# A helical minibinder against an acyl-CoA thioesterase

The target was an acyl-CoA thioesterase, from a family of enzymes that hydrolyse thioesters of coenzyme A. Its binding site comprised several strands, the adjoining loops and the edge of a helix.

Target sequence: MVSSITEIEIRYAETDLMGVVHHSHYPVYFEQGRTSYFQEHLKPYQEFEAEGLLAPVLSYQVSLKGRLTYGDVLRLKTYPKSFKGLRIVMGYQGFKDEELVVEGESVHALMGPGLVALHPRNLPDGYRFLKERLQALL

Starting binder, 78 residues: SLSIEELKEELEEKIEEGRERIIEEGGDEEELDLYDDYYEILMEIIDIMIDELGEEEVKDYIRSEIESVKRQYLDEFQ

Backbone model:
Amino acid sequence: MVSSITEIEIRYAETDLMGVVHHSHYPVYFEQGRTSYFQEHLKPYQEFEAEGLLAPVLSYQVSLKGRLTYGDVLRLKTYPKSFKGLRIVMGYQGFKDEELVVEGESVHALMGPGLVALHPRNLPDGYRFLKERLQALL
Amino acid sequence: SLSIEELKEELEEKIEEGRERIIEEGGDEEELDLYDDYYEILMEIIDIMIDELGEEEVKDYIRSEIESVKRQYLDEFQ
């Protein structure tokens, strides 16, 4: 699989009283990694959205393996785990230096604007591009 | 008026009819796989909407999808 690395500086506002990143911020870090992944290996999310293709998150999972504190740099590895039909699974591994501190995944449905379901007989142009390019990156 | 469950049952019936129509029209395995995935995603979205939205809003969504299946696969127009 083809991956990307996103470097994220941990900010004071993201930490609790112990100086540790509150778990609620990891989905936002994952989103940053995913956005960078698309820009680097596919095309910007905004171009897919302009073509009528949205990928809302159905679910995500976060497993905390270590601590991140203010001033740390999270090196977030983002990669596609699977692409089947109208469903994408993205994977994430976050490192502080060489230590794995977080990992997870997110599951996305491909949909039209307003959460309109995509019918196989009426798929937007962005779907073909995404299918061809993303399958090559698995 | 129909309950959410009754509307879901009607939607599932129309989706099955649509699937049969795809087969009759010579649809290949890839088209059928996409159609089945559309069904699975749609059911997941409805379950999320039941938890997040009001009953009538969920019903309106299901009614809209029933009409979409009729139009896209069953050639049913009003």

All structures and binding outcomes were computed predictions, and none was measured. Each candidate carried several binder swaps and was compared with the incumbent, the best design up to that point.

## Helix 2 and the Leu86–Arg87 segment

E25K + D37S left computed binding about the same. The binder's Glu25 had formed a salt bridge with the target's Arg121, which lysine gave up. Ser37, unlike the aspartate, settled against the target's Leu86 and hydrogen-bonded to its backbone. Gains and losses may have cancelled, and the starting design stayed.

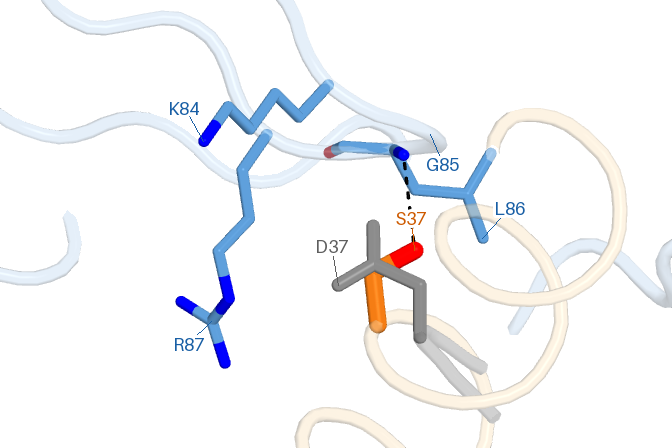
D37S beside the target's Lys84, Gly85, Leu86 and Arg87, with the old side chain gray, the new one orange and target residues blue. The close-ups each come from a single predicted structure, whose polar contacts are dashed; the text counts only contacts that most of the models share.

Y38A + E40Y made predicted binding far stronger. The binder's Tyr38 had rested on the target's Ala117 and His119, whereas alanine only brushed the surface. Position 40 grazed the target's Arg87 before and after. Meanwhile the binder's Asp37 gained a salt bridge to Arg87, and its Tyr39 reached Ala117. Removing a bulky ring may have let helix 2 seat better, although neither swap was tested alone. This became the incumbent.

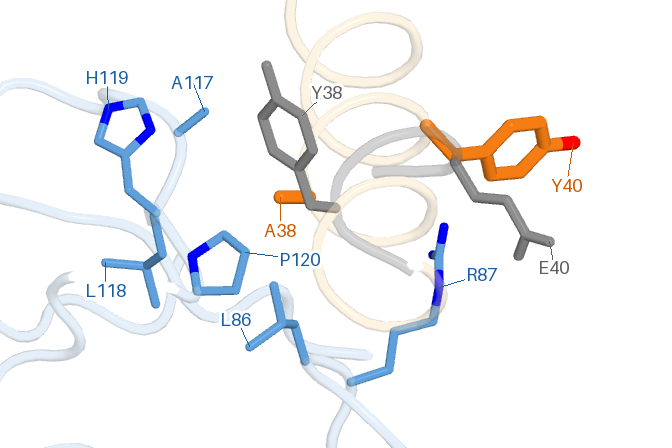
Y38A + E40Y with the target's Leu86, Arg87 and Ala117 through Pro120.

With G27A + E44N, computed binding hardly moved. Binder loop position 27 stayed clear of the target. Asn44 lacked the glutamate's salt bridge to the target's Arg87, but the binder's Tyr40 now lay against that arginine, perhaps compensating. The swaps were dropped.

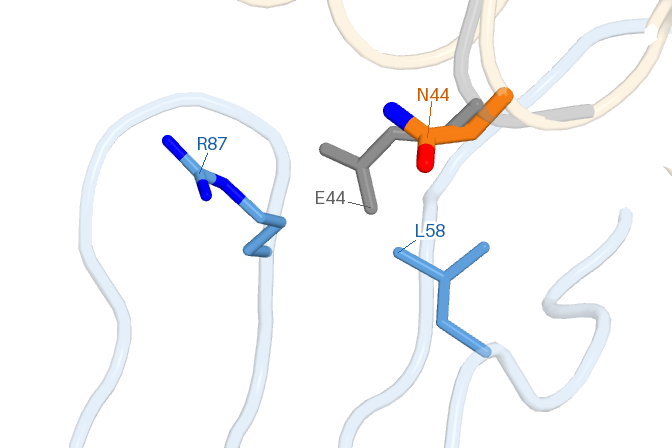
E44N near the target's Leu58 and Arg87.

## The His119–Arg121 loop

S68N + Q72D was expected to enhance affinity. Binder position 68, in helix 3, traded a hydrogen bond to the target's His119 for a glancing touch on Val116, while Asp72 lay against His119 as glutamine had. On helix 2, Asp37 and Glu44 gained packing against the target's Leu86 and Leu58, respectively. The local contacts did not explain the gain, which may have been indirect. Both swaps were carried forward.

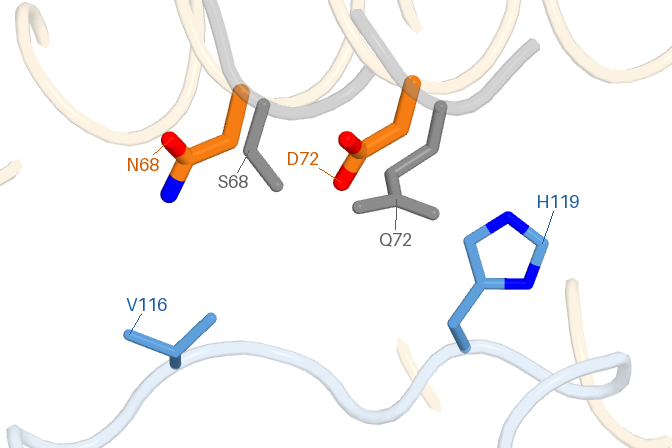
S68N + Q72D beside the target's Val116 and His119.

Computed binding fell sharply with E31R + Y73M. The binder's Glu31 had paired with the target's Arg121; arginine brought a like charge and kept only the contact with Pro120. Met73 lost the tyrosine's packing and hydrogen bond to the target's His119. Either loss could have mattered, and the incumbent stood.

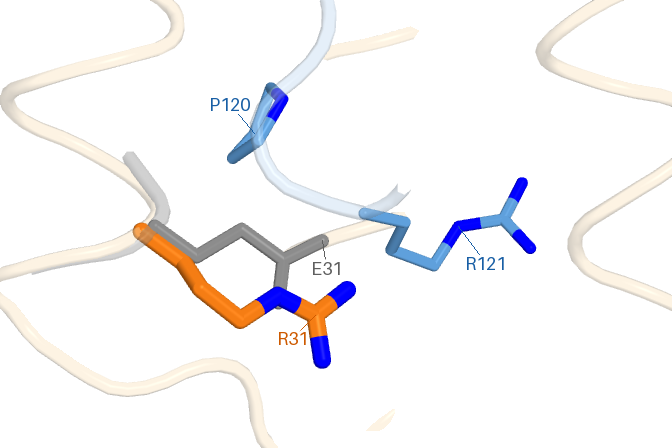
E31R next to the target's Pro120 and Arg121.

For E25T + E30K + E65D + N68P, predicted binding was far weaker, and no reliable arrangement of the complex emerged. The binder's Glu25 and Glu30 had formed salt bridges with the target's Arg121 and Lys131, while positions 65 and 68 had skimmed the loop around its Val116. Lost charge pairing and a proline within helix 3 were both plausible causes. The candidate was discarded.

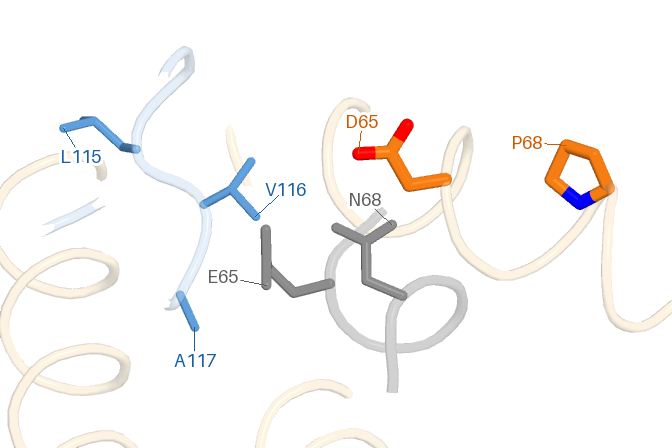
E65D + N68P, laid onto the incumbent's pose, near the target's Leu115, Val116 and Ala117.

## The Leu58 and Met111 patch

L32I + I45L + I48R + R71S was expected to reduce affinity. Binder positions 32 and 71 made no lasting contact. Ile45 had covered the target's Pro56, Leu58 and Met111, but leucine touched Met111 and Leu115 instead. Arg48 only grazed the target's Leu58, where isoleucine had packed. Uncovering this nonpolar patch probably contributed, and the incumbent remained.

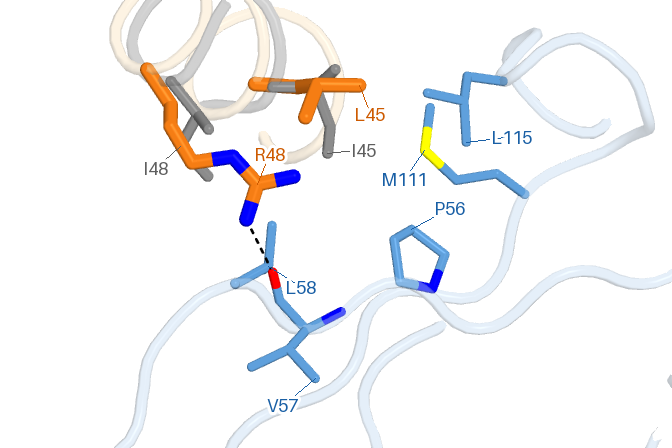
I45L + I48R with the target's Pro56, Val57, Leu58, Met111 and Leu115.

## The flanks of the site

Y40A + D72S made little difference to predicted binding and was not kept. The binder's Ala40 was as marginal to the target's Arg87 as tyrosine had been, and Ser72 loosened the contact with its His119. The ring at 40 seemed dispensable, pointing toward Ala38 as the likelier source of that earlier gain.

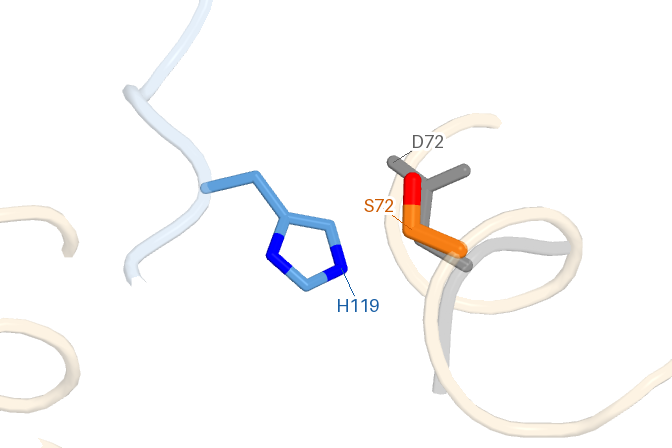
D72S beside the target's His119.

E25P + E30P + L34F + D72G sent computed binding steeply down, with no trustworthy placement of the binder. The prolines removed the acids paired with the target's Arg121 and Lys131. Phenylalanine enlarged a leucine that had fitted against its Gly85, Leu86 and Pro120, and glycine removed the side chain facing His119. Proline and glycine also tend to destabilize helices, so no single cause could be assigned. None of the swaps was retained.

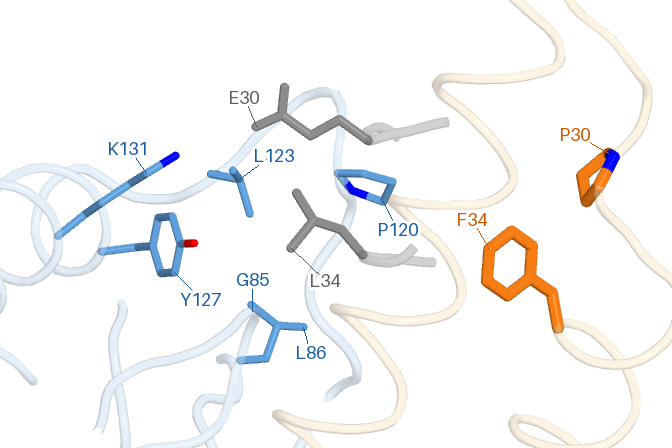
L34F + E30P, laid onto the incumbent's pose, near the target's Gly85, Leu86, Pro120, Leu123, Tyr127 and Lys131.

Predicted binding was stronger with I22L + Y40S + S64N + Q78N. In helix 1, Leu22 packed against the target's Arg121, which isoleucine had scarcely reached, and the binder's Glu25 exchanged its salt bridge there for a backbone hydrogen bond. Ser40 hydrogen-bonded to the target's Arg87, Asn64 brushed its Val116, and Asn78 stayed away. Arginine offers both a nonpolar stem and a polar tip, so leucine and serine may each have helped. All four swaps entered the incumbent.

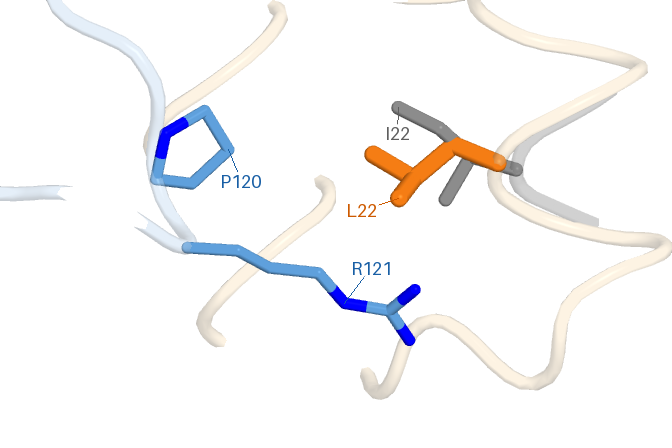
I22L beside the target's Pro120 and Arg121.

## The central face of helix 2

E31L + I41L + I45F + D72E was expected to reduce affinity greatly. The binder's Leu31 kept its packing but could not form a salt bridge with the target's Arg121. Leu41 lost the target's Met111, Phe45 extended to its Leu115, and Glu72 still met His119. The binder's Asp37 also lost hold of the target's Arg87. Added nonpolar surface apparently could not offset lost charge pairs or altered fit, and the incumbent held.

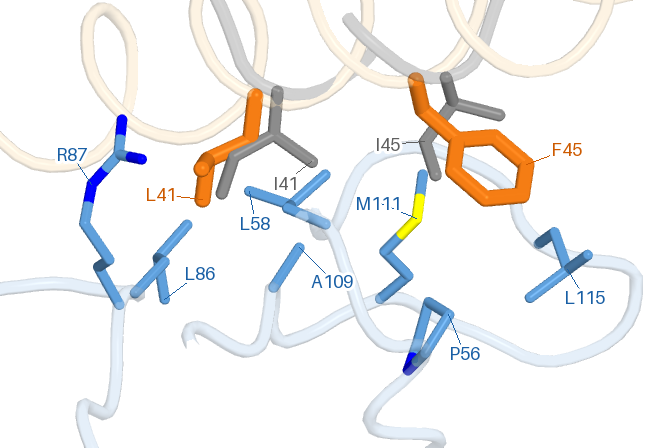
I41L + I45F among the target's Pro56, Leu58, Leu86, Arg87, Ala109, Met111 and Leu115.

With D37Y + A38W, computed binding dropped heavily and the docking became uncertain. The binder's Asp37 had engaged both the target's Leu86 backbone and Arg87, while Ala38 had sat lightly by its Ala117 and Leu118. Two large rings probably crowded this close approach, besides removing a charge. They were not adopted.

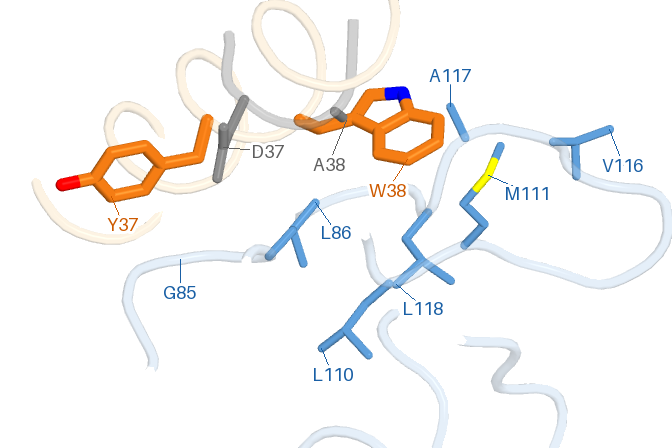
D37Y + A38W near the target's Gly85, Leu86, Leu110, Met111 and Val116 through Leu118.

M49L + D72E left predicted binding essentially level, so the incumbent stayed. Binder position 49 remained at the fringe of the target's Leu115, and either acid at 72 packed against its His119. D72E thus seemed an unlikely cause of the earlier large loss.

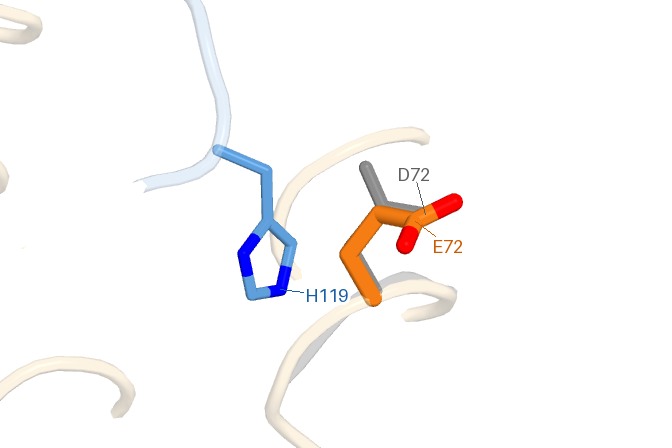
D72E next to the target's His119.

Predicted binding was much weaker for E30P + A38Y + L42M + I45R, and the binder shifted. Pro30 lost the salt bridge to the target's Lys131, and Met42 lost leucine's faint contacts. Arg45 abandoned the nonpolar patch for a hydrogen bond to the target's Leu115 backbone. The restored Tyr38 touched the target from Ala117 through Pro120, but its bulk may have helped displace the helix. The swaps were set aside.

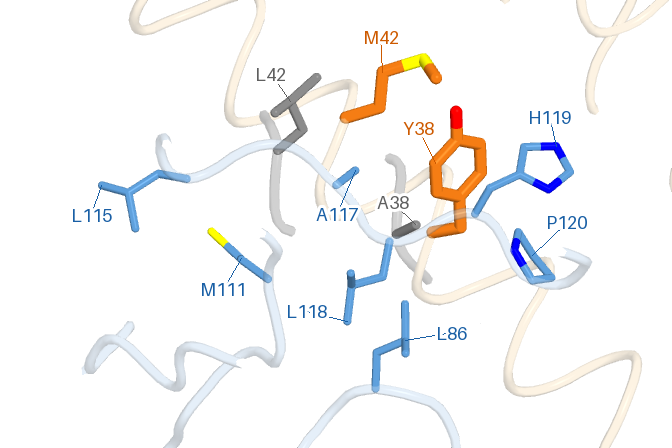
A38Y + L42M with the target's Leu86, Met111, Leu115 and Ala117 through Pro120.

D37E + S40E produced no clear change in computed binding and was not kept. The binder's Glu37 preserved the backbone hydrogen bond to the target's Leu86 and the salt bridge to Arg87, so either acid appeared to fit. Glu40 gave up serine's hydrogen bond to Arg87, suggesting that it was not essential.

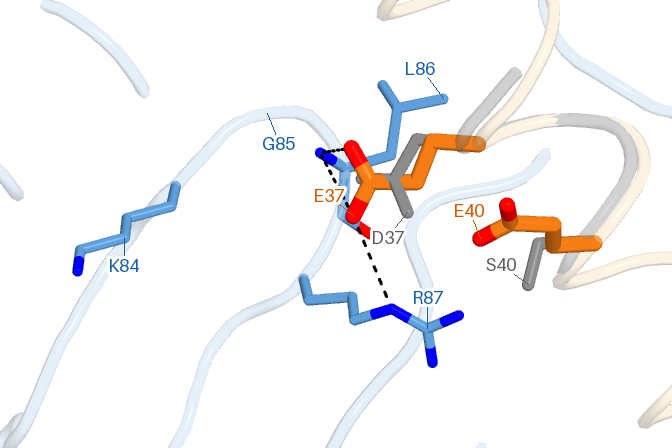
D37E + S40E beside the target's Lys84 through Arg87.

## The outer surface and the loop-facing side

Computed binding was about unchanged by E10L + G54P. Neither binder position, one in helix 1 and one in a loop, had steady contact with the target before or after. The incumbent was retained.

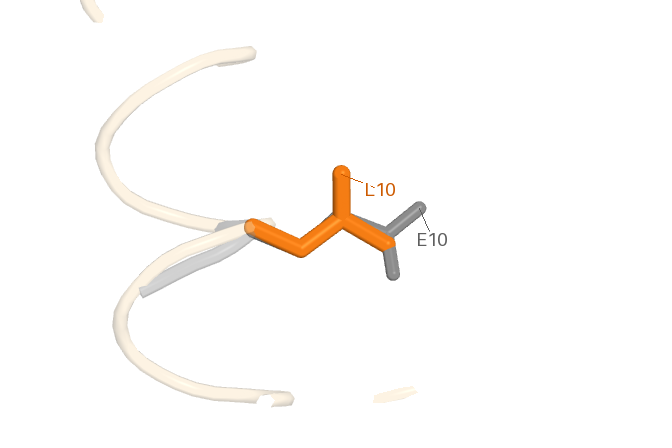
E10L, with no target residue close enough to be drawn.

D37E + A38K + E44R + N64K was expected to lower affinity substantially. The binder's Glu37 kept its polar partners, and Lys64 merely skimmed the target's Val116. Lys38 reached its Ala117, Pro120 and Leu118 backbone, while Arg44 exchanged the Arg87 salt bridge for a hydrogen bond to the Leu58 backbone. Since Glu37 and Asn44 had each been tolerated, bulk at 38 or added positive charge was the likelier problem. The incumbent stood.

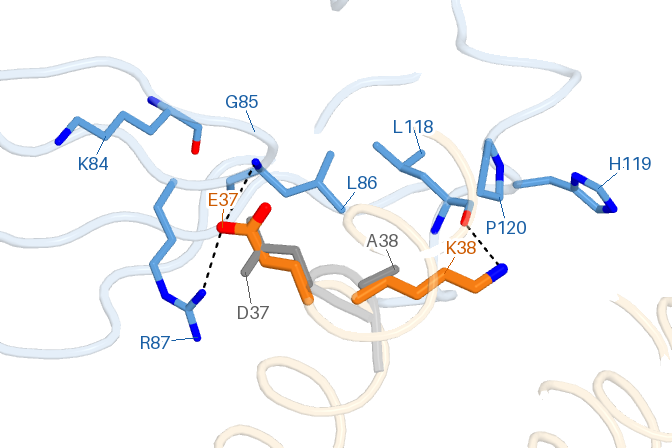
D37E + A38K with the target's Lys84 through Arg87 and Leu118 through Pro120.

Y61H + E65Q gave similar predicted binding and was not adopted. In helix 3, His61 reproduced tyrosine's packing and hydrogen bond to the target's Leu115 backbone. Gln65 lay against the target's Val116 as glutamate had, suggesting that charge mattered little there.

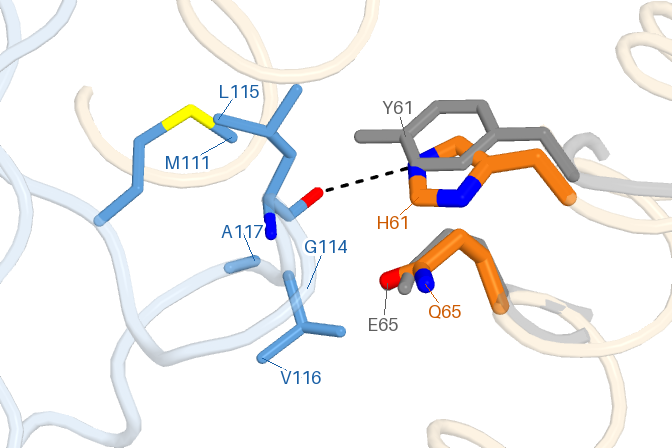
Y61H + E65Q near the target's Met111 and Gly114 through Ala117.

## The whole interface

The best design carried I22L + Y38A + E40S + S64N + S68N + Q72D + Q78N. Its predicted binding was far stronger than the starting design's, with a confidently modelled interface.

Best design: SLSIEELKEELEEKIEEGRERLIEEGGDEEELDLYDDAYSILMEIIDIMIDELGEEEVKDYIRNEIENVKRDYLDEFN

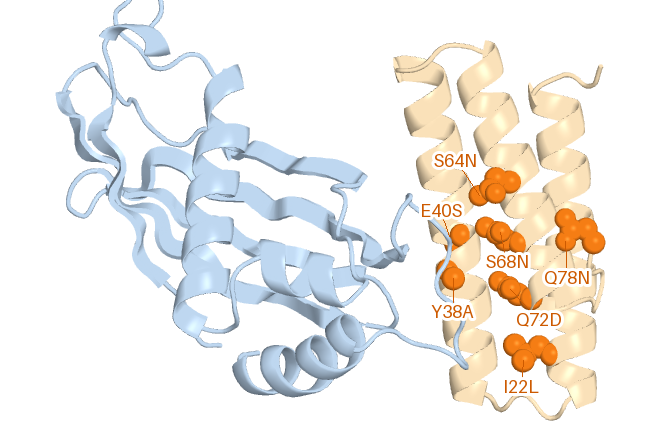
The whole final complex, with the target pale blue, the binder pale orange and side chains that differ from the start as orange spheres.

Although grouped swaps left individual contributions uncertain, the predictions favored a closely fitted nonpolar face on helix 2. The binder's Leu34 covered the target's Gly85, Leu86 and Pro120, and its isoleucines at 41, 45 and 48 spanned Ala109, Met111, Pro56 and Leu58. Position 38 did best as a small alanine.

Around that face, the predictions favored acids: binder Glu30 toward the target's Lys131, Glu31 toward Arg121, and aspartate or glutamate at 37 toward Arg87. The binder's Leu22 and Ser40 added contacts with those arginines. Along the target's loop, a hydrogen-bonding ring at binder position 61 suited Leu115, and Tyr73 lay against His119, while positions 40, 65 and 72 tolerated variety.

The features to avoid, judging by the candidates with weaker predicted binding, were bulk at 38, reshaped or charged replacements for the isoleucines, positive charges facing the target's basic residues, and prolines within the binder's helices.